The target is a DUF559 domain-containing protein from Companilactobacillus.

Target sequence: MSKGEDLVNSILIRKKISFVREKIFKDLKSPNDSSFLPVDFALDIGGSQAIVEYNGSQHYAPINKTPEAMDAWNRVSKNGQARILYCKQYNVPLLVIHYGDFERVEEILEKFILDVKDSKTGT

Starting binder: MSEEFKRLLKKLFKAVDRFIEIVIEAESDEEIERRAMEELGASKKRARELVEEVQKERERAIREGIDPIQIQAPLAQNPRVVEILLEVVR

The two are predicted to dock like this:
Amino acid sequence: MSKGEDLVNSILIRKKISFVREKIFKDLKSPNDSSFLPVDFALDIGGSQAIVEYNGSQHYAPINKTPEAMDAWNRVSKNGQARILYCKQYNVPLLVIHYGDFERVEEILEKFILDVKDSKTGT
Amino acid sequence: MSEEFKRLLKKLFKAVDRFIEIVIEAESDEEIERRAMEELGASKKRARELVEEVQKERERAIREGIDPIQIQAPLAQNPRVVEILLEVVR
Repeated sequence: MSKGEDLVNSILIRKKISFVREKIFKDLKSPNDSSFLPVDFALDIGGSQAIVEYNGSQHYAPINKTPEAMDAWNRVSKNGQARILYCKQYNVPLLVIHYGDFERVEEILEKFILDVKDSKTGT
Repeated sequence: MSEEFKRLLKKLFKAVDRFIEIVIEAESDEEIERRAMEELGASKKRARELVEEVQKERERAIREGIDPIQIQAPLAQNPRVVEILLEVVR
């Protein structure tokens, strides 16, 4: 678990938000090998599901320039696009936190939770 | 996962790849906007929103010193970019 994932985890606990780590959805699989694609945090906000992903630096560049590292990054990228599509198709709110926003994680997460609550009451 | 979802995902991958090629090739943000409309079929509004996301990712990349794939990689994972392109390919 990365420092960013640890931070999100601690904030959710402190705010008493119900969540599951590494949740698997039967219809969400890797486009490359059909393995399940777990999500970092599946939140339960008033009976509605929302997803939070913390993307470390490996999501935004390969580890090095070798063909193996480039291929690994491409698989990560395609998996990320599949998660976004899944959330859009199933109308599940999704937050993706960039590692560069580490200092603002709590602010970003609080706004997302409020937005999810507000959209639920407006339905 | 349904065959419809898989087919949509393939369309999305192609649209994302094409958009990234446009961003690499373009000499200006105006060219990005125009080619997003012409080559991807984006509305003017959606094309402008795509350019805004490109600008945000460039600013972030400069601040963070990201390696040679840098702006292309974050664009492919940017949820707003992916959502806009999904709407375009539907």

Every structure and effect on binding described here is computed rather than measured.

What do Phe13→Met and Gln77→Asn do to the interaction? Binder Phe13 touches target Pro31, Lys78 and Gln81, while Gln77 meets target Ser77 and hydrogen-bonds to the His59 backbone. The predicted interaction tightens, making this variant the incumbent. Met13 gives up Gln81, and Asn77 keeps the hydrogen bond but trades Ser77 for Tyr60. Either mutation could be responsible.

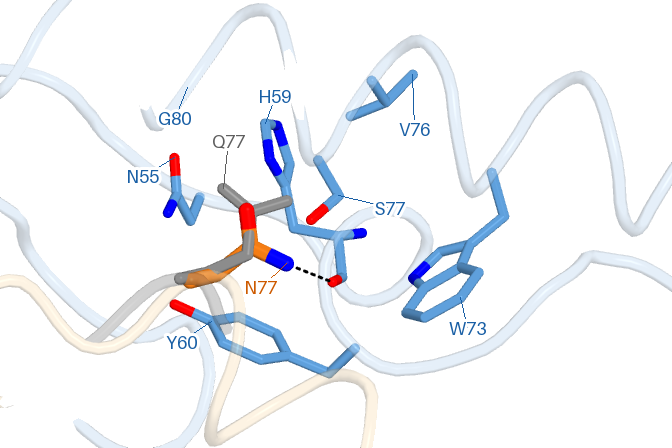
Gln77→Asn near target His59, Tyr60 and Ser77, with the old side chain gray, the new one orange and target residues blue. These views use one predicted model apiece and draw its polar contacts as dashes; the text follows the consensus of the predictions, so the two can differ.

Is Met1→Gly with Glu83→Asp an upgrade? Met1 rests against target Asp27 and Lys29, and Glu83 against Lys88. No, it is a predicted downgrade. Asp83 still reaches Lys88, but Gly1 makes no lasting contact, and binder Phe5 loses target Gln89. Removing methionine's side chain may be the cost.

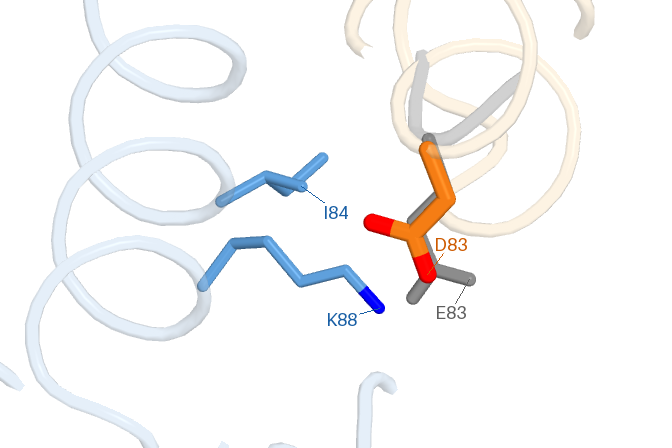
Glu83→Asp near target Ile84 and Lys88.

What do Val16→Phe and Asn77→Glu do to affinity? Val16 touches target Gln81, and Asn77 holds the His59 backbone and Tyr60. They lower predicted affinity. Glu77 hydrogen-bonds to target Asn55 and His59 and meets Ser77 and Gly80, though binder Arg60 loses a hydrogen bond to His98. Phe16 finds no new partner, so its bulk may be unwelcome.

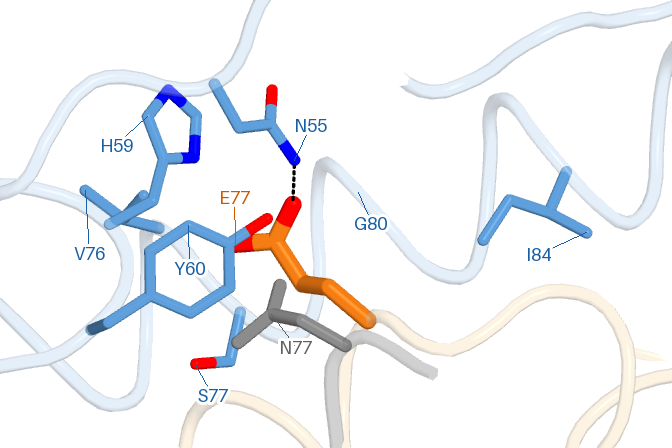
Asn77→Glu near target Asn55, His59, Ser77 and Gly80.

How do Val82→Asp and Leu86→Phe affect the interaction? Val82 lies against target Ile84, and Leu86 against Leu85 and Lys88. The modelled interaction loosens. Asp82 puts a charge against hydrophobic Ile84, probably a poor match. Phe86 reaches target Gln89, but binder Phe5 and Arg90 both lose it.

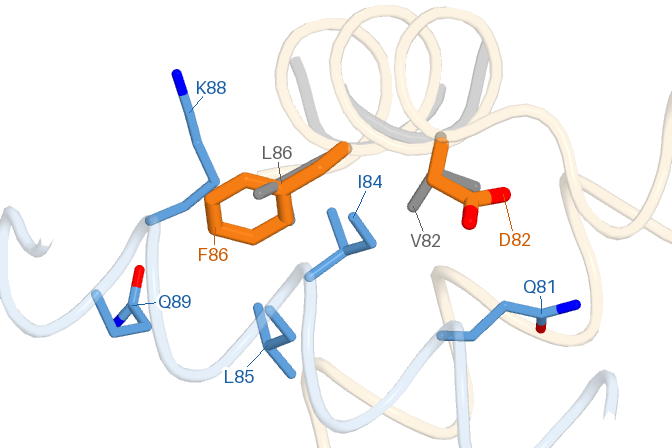
Val82→Asp and Leu86→Phe near target Ile84, Leu85, Lys88 and Gln89.

Do Leu9→Met and Arg90→Gln make an upgrade? Leu9 nestles among target Pro31, Ala82 and Leu85, and Arg90 hydrogen-bonds to Gln89. No, the prediction is a downgrade. Met9 keeps those neighbors and adds Gln81, but the shorter Gln90 only grazes Gln89. The missing hydrogen bond is a plausible cause.

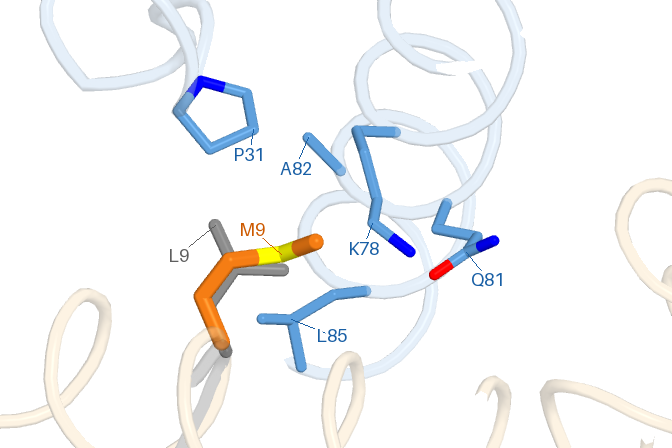
Leu9→Met near target Pro31, Gln81, Ala82 and Leu85.

What happens to affinity with Ala61→Met and Asn77→Glu? Ala61 has no stable target contact, while Asn77 engages the His59 backbone and Tyr60. Predicted affinity rises sharply, and this becomes the incumbent. Glu77 again bonds to target Asn55 and His59, and binder Glu64 now meets Gly100, close to the like-charged Asp101. Met61 makes no steady contact. Glutamate's reach and hydrogen bonding probably suit this polar site, which casts suspicion on Phe16 earlier, though an indirect contribution from Met61 remains possible.

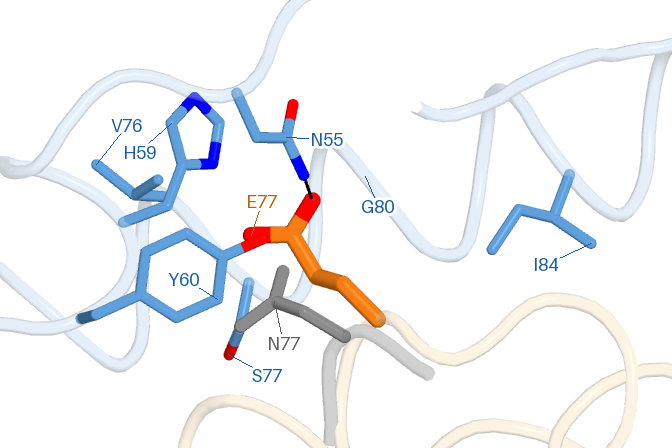
Asn77→Glu near target Asn55, His59, Ser77 and Gly80.

What do Val16→Met and Gln70→Val do to the interaction? Val16 sits against target Gln81, and Gln70 just brushes Ile63. They loosen it in the prediction. Met16 still meets only Gln81, while Val70 touches target Pro62. A second setback with a larger residue at binder position 16 suggests limited room, although neither variant isolates it.

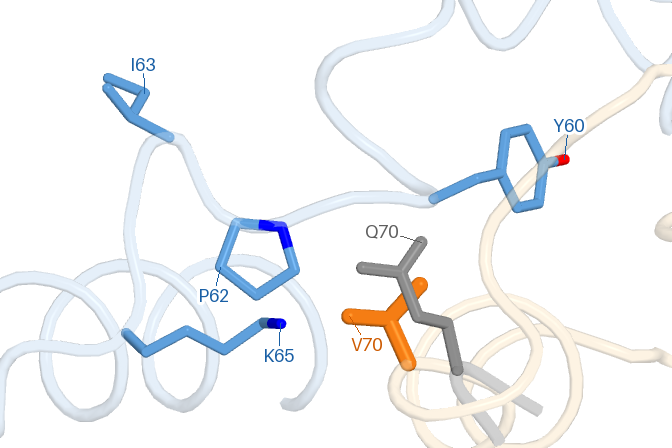
Gln70→Val near target Pro62 and Ile63.

Is Glu77→Lys with Pro79→Val an upgrade? Glu77 bonds to target Asn55 and His59, and Pro79 contacts Ile84 and Val96. No, it is a computed downgrade. Val79 keeps both partners. Lys77 bonds to the target's His59 backbone and Ser77 but loses Asn55, so an amine may be a poor substitute for the carboxylate.

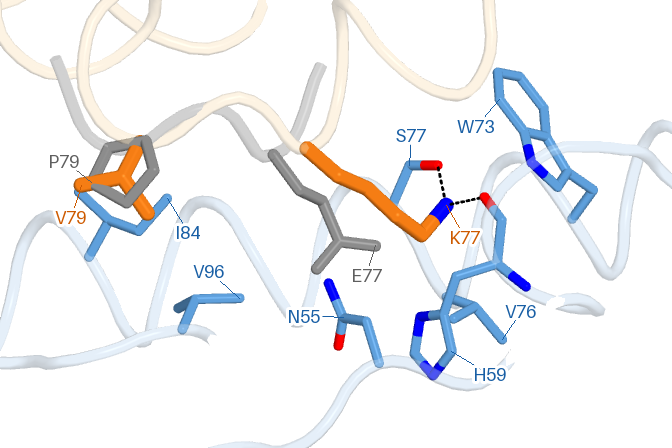
Glu77→Lys and Pro79→Val near target Asn55, His59, Ser77, Ile84 and Val96.

How does affinity respond to Ala73→Pro and Glu77→Gly? Ala73 touches target Tyr60 and Trp73, while Glu77 links Asn55 and His59. It is predicted to fall. Pro73 adds target Ala61 and Pro62, but Gly77 loses the hydrogen bonds, and binder Arg60 swaps its Asp101 salt bridge for a hydrogen bond to His98. The polar losses probably outweigh the added packing.

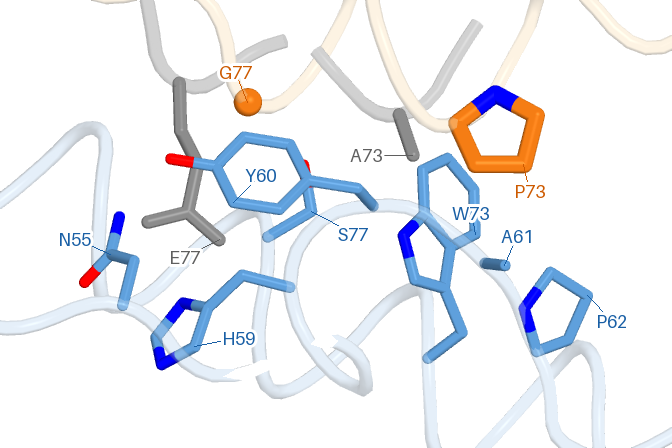
Ala73→Pro and Glu77→Gly near target Asn55, His59, Tyr60, Pro62 and Trp73.

What becomes of the interaction with Arg60→Gln and Leu86→Pro? Arg60 touches target His98 and forms a salt bridge with Asp101, and Leu86 lies against Leu85 and Lys88. The modelled interaction loosens greatly. Both new residues make only glancing contact, and binder Arg90 loses Gln89, though Glu87 pairs with target Lys88. Proline, lacking a backbone hydrogen-bond donor, may distort this binder helix.

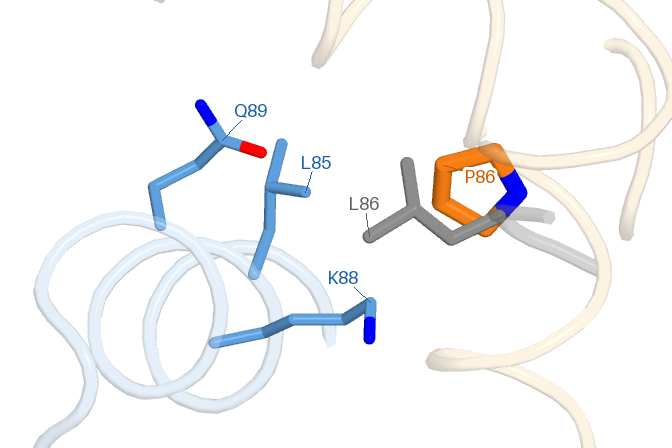
Leu86→Pro near target Leu85, Lys88 and Gln89.

Are Glu64→Asn and Glu83→Trp an upgrade? Glu64 touches target Gly100 near the similarly charged Asp101, and Glu83 skims Ile84 and Lys88. No, more of a predicted sidegrade, so the incumbent stays. Asn64 bonds to the Gly100 backbone, and Trp83 settles against Ile84 and Lys88. Binder Arg63 now approaches target Arg104, perhaps offsetting those gains with a new repulsion.

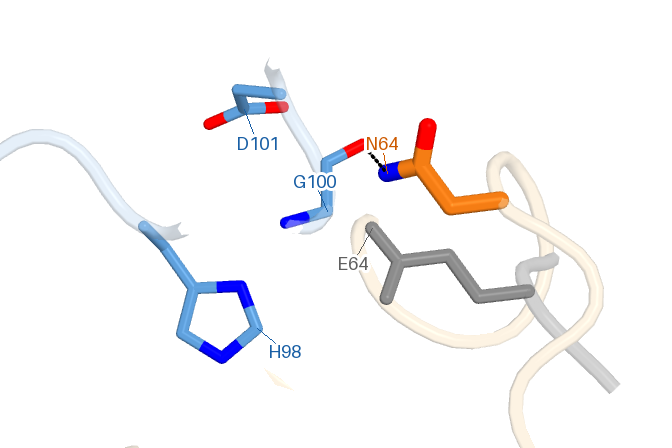
Glu64→Asn near target His98, Gly100 and Asp101.

What do Ala76→Leu and Glu77→Arg do to affinity? Ala76 touches target Trp73 and bonds through its backbone to Gln81, while Glu77 holds Asn55 and His59. They lower predicted affinity steeply. Leu76 keeps the backbone bond but trades Trp73 for target Ser77. Arg77 bonds to His59 yet, like lysine, misses Asn55. Two enlarged neighbors may also crowd the site.

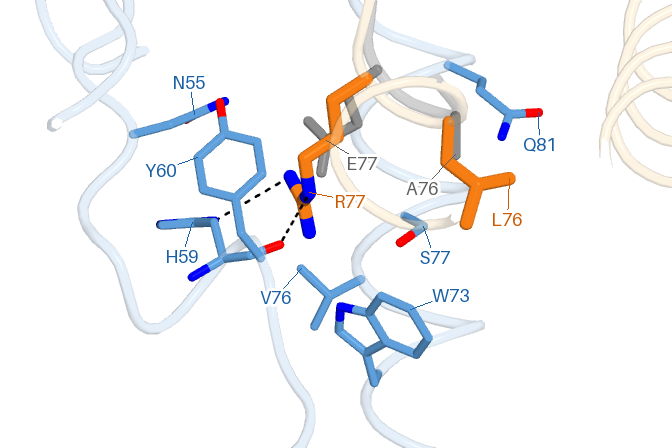
Ala76→Leu and Glu77→Arg near target Asn55, His59, Trp73, Ser77 and Gln81.

How do Leu9→Ala and Met13→Gln change the interaction? Both original residues touch target Pro31, with Leu9 also covering Ala82 and Leu85, and Met13 reaching Lys78. The predicted interaction becomes much looser. Ala9 retains only Pro31, and Gln13 only Lys78. A new hydrogen bond from binder Lys10 to target Asn32 apparently cannot replace the lost hydrophobic contact.

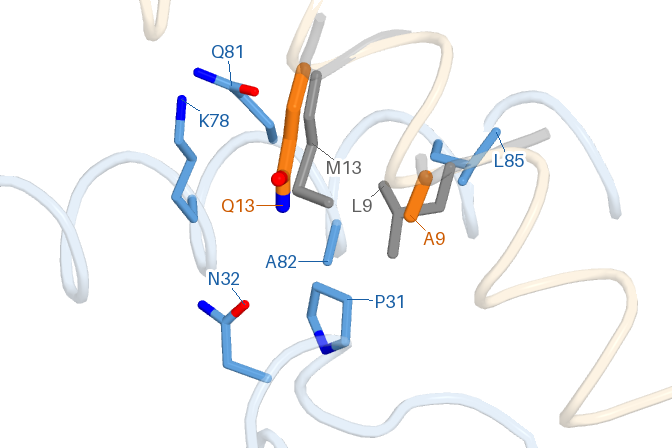
Leu9→Ala and Met13→Gln near target Pro31, Lys78, Ala82 and Leu85.

Is Leu8→Val with Gln72→Arg an upgrade? Leu8 meets target Leu85, and Gln72 meets Ile63 and Trp73. No, it is computed to be a sidegrade and is not kept. Val8 still reaches Leu85, and Arg72 retains Trp73 while losing Ile63. Both positions seem to have some latitude.

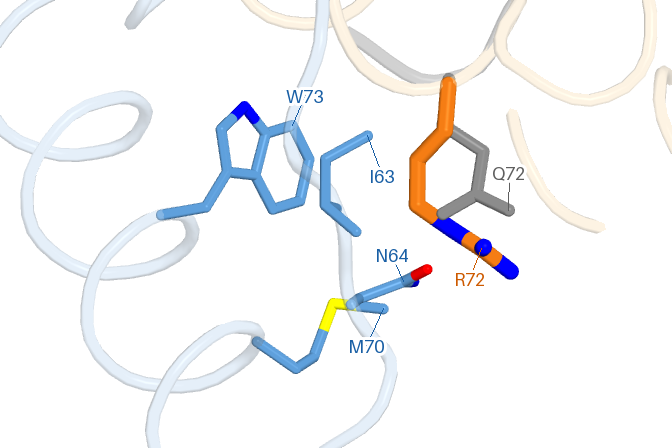
Gln72→Arg near target Ile63 and Trp73.

What do Arg60→Gln and Leu86→Ile do to affinity? Arg60 engages target His98 and Asp101, and Leu86 contacts Leu85 and Lys88. Nothing meaningful: predicted affinity holds steady, and the incumbent stands. Gln60 has no lasting contact, Ile86 preserves leucine's partners, and binder Glu87 again pairs with target Lys88. This variant differs from the earlier Gln60 one only at position 86, which pins that large drop on proline and suggests the Asp101 salt bridge is replaceable.

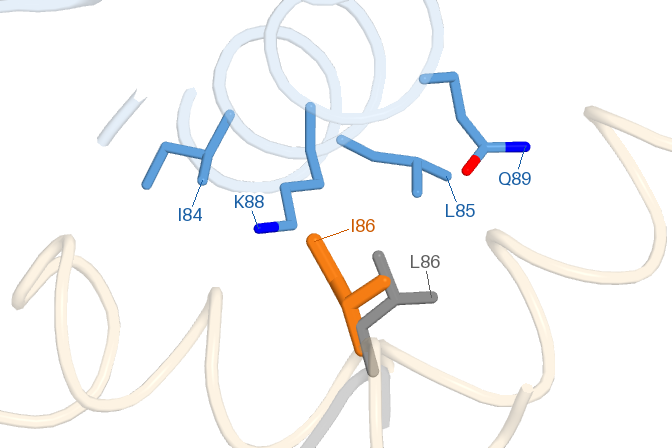
Leu86→Ile near target Leu85 and Lys88.

What do Met1→Val and Val82→Phe do to the interaction? Met1 touches target Asp27 and Lys29, and Val82 touches Ile84. The interaction is predicted to loosen greatly. The binder cannot be placed reliably, so there are no new contacts to interpret. Phenylalanine might be too large beside Ile84, but that is conjecture.

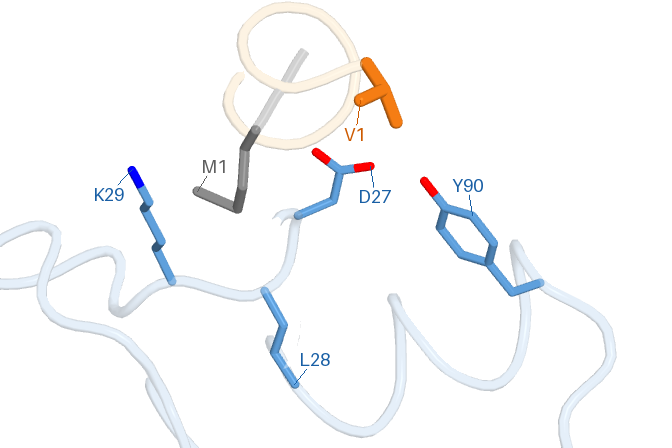
Met1→Val near target Asp27, Leu28 and Lys29, with the variant laid onto the earlier design's pose.

Do Glu64→Pro and Leu86→Phe amount to an upgrade? Glu64 rests on target Gly100, and Leu86 on Leu85 and Lys88. No, they are a predicted downgrade. Pro64 loses steady contact and may strain its helix. Phe86 again reaches target Gln89 as binder Arg90 loses its hydrogen bond there, hinting that the ring displaces a useful partner.

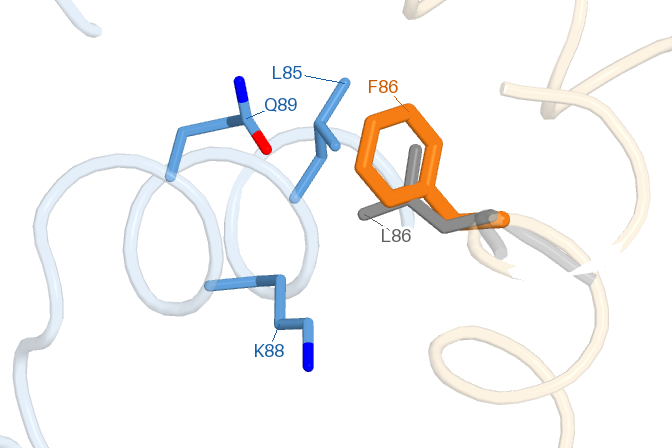
Leu86→Phe near target Leu85, Lys88 and Gln89.

The best design overall carries Phe13→Met, Ala61→Met and Gln77→Glu. Its modelled interface is confident, and it is predicted to bind far better than the starting binder.

Final binder: MSEEFKRLLKKLMKAVDRFIEIVIEAESDEEIERRAMEELGASKKRARELVEEVQKERERMIREGIDPIQIQAPLAENPRVVEILLEVVR

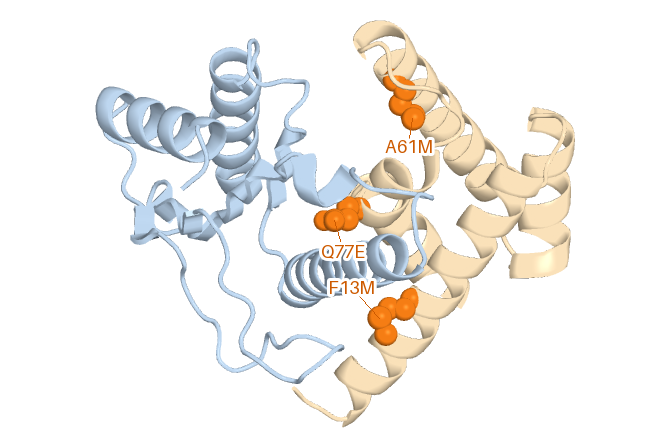
The final complex, with the target pale blue, the binder pale orange and side chains that differ from the start as orange spheres.

So what does this target want? With mutations tested in pairs, most lessons are inferences, but the predictions favor glutamate at binder position 77, bonding to target Asn55 and His59, beside small alanines at 73 and 76 against Trp73. They favor hydrophobic Leu9 and Met13 over the target's Pro31 patch, and aliphatic residues along its Ile84 and Leu85 helix: valine at 82, and leucine or isoleucine at 86. Met1 and Arg90 seem worth keeping at the ends, while binder positions 8, 60, 72 and 83 look more forgiving.

The clearest thing to avoid is proline at binder position 86. The predictions also lean against phenylalanine there, larger residues at 16, charge or bulk at 82, glycine or a positive charge at 77, and stripping hydrophobic surface from 9 and 13.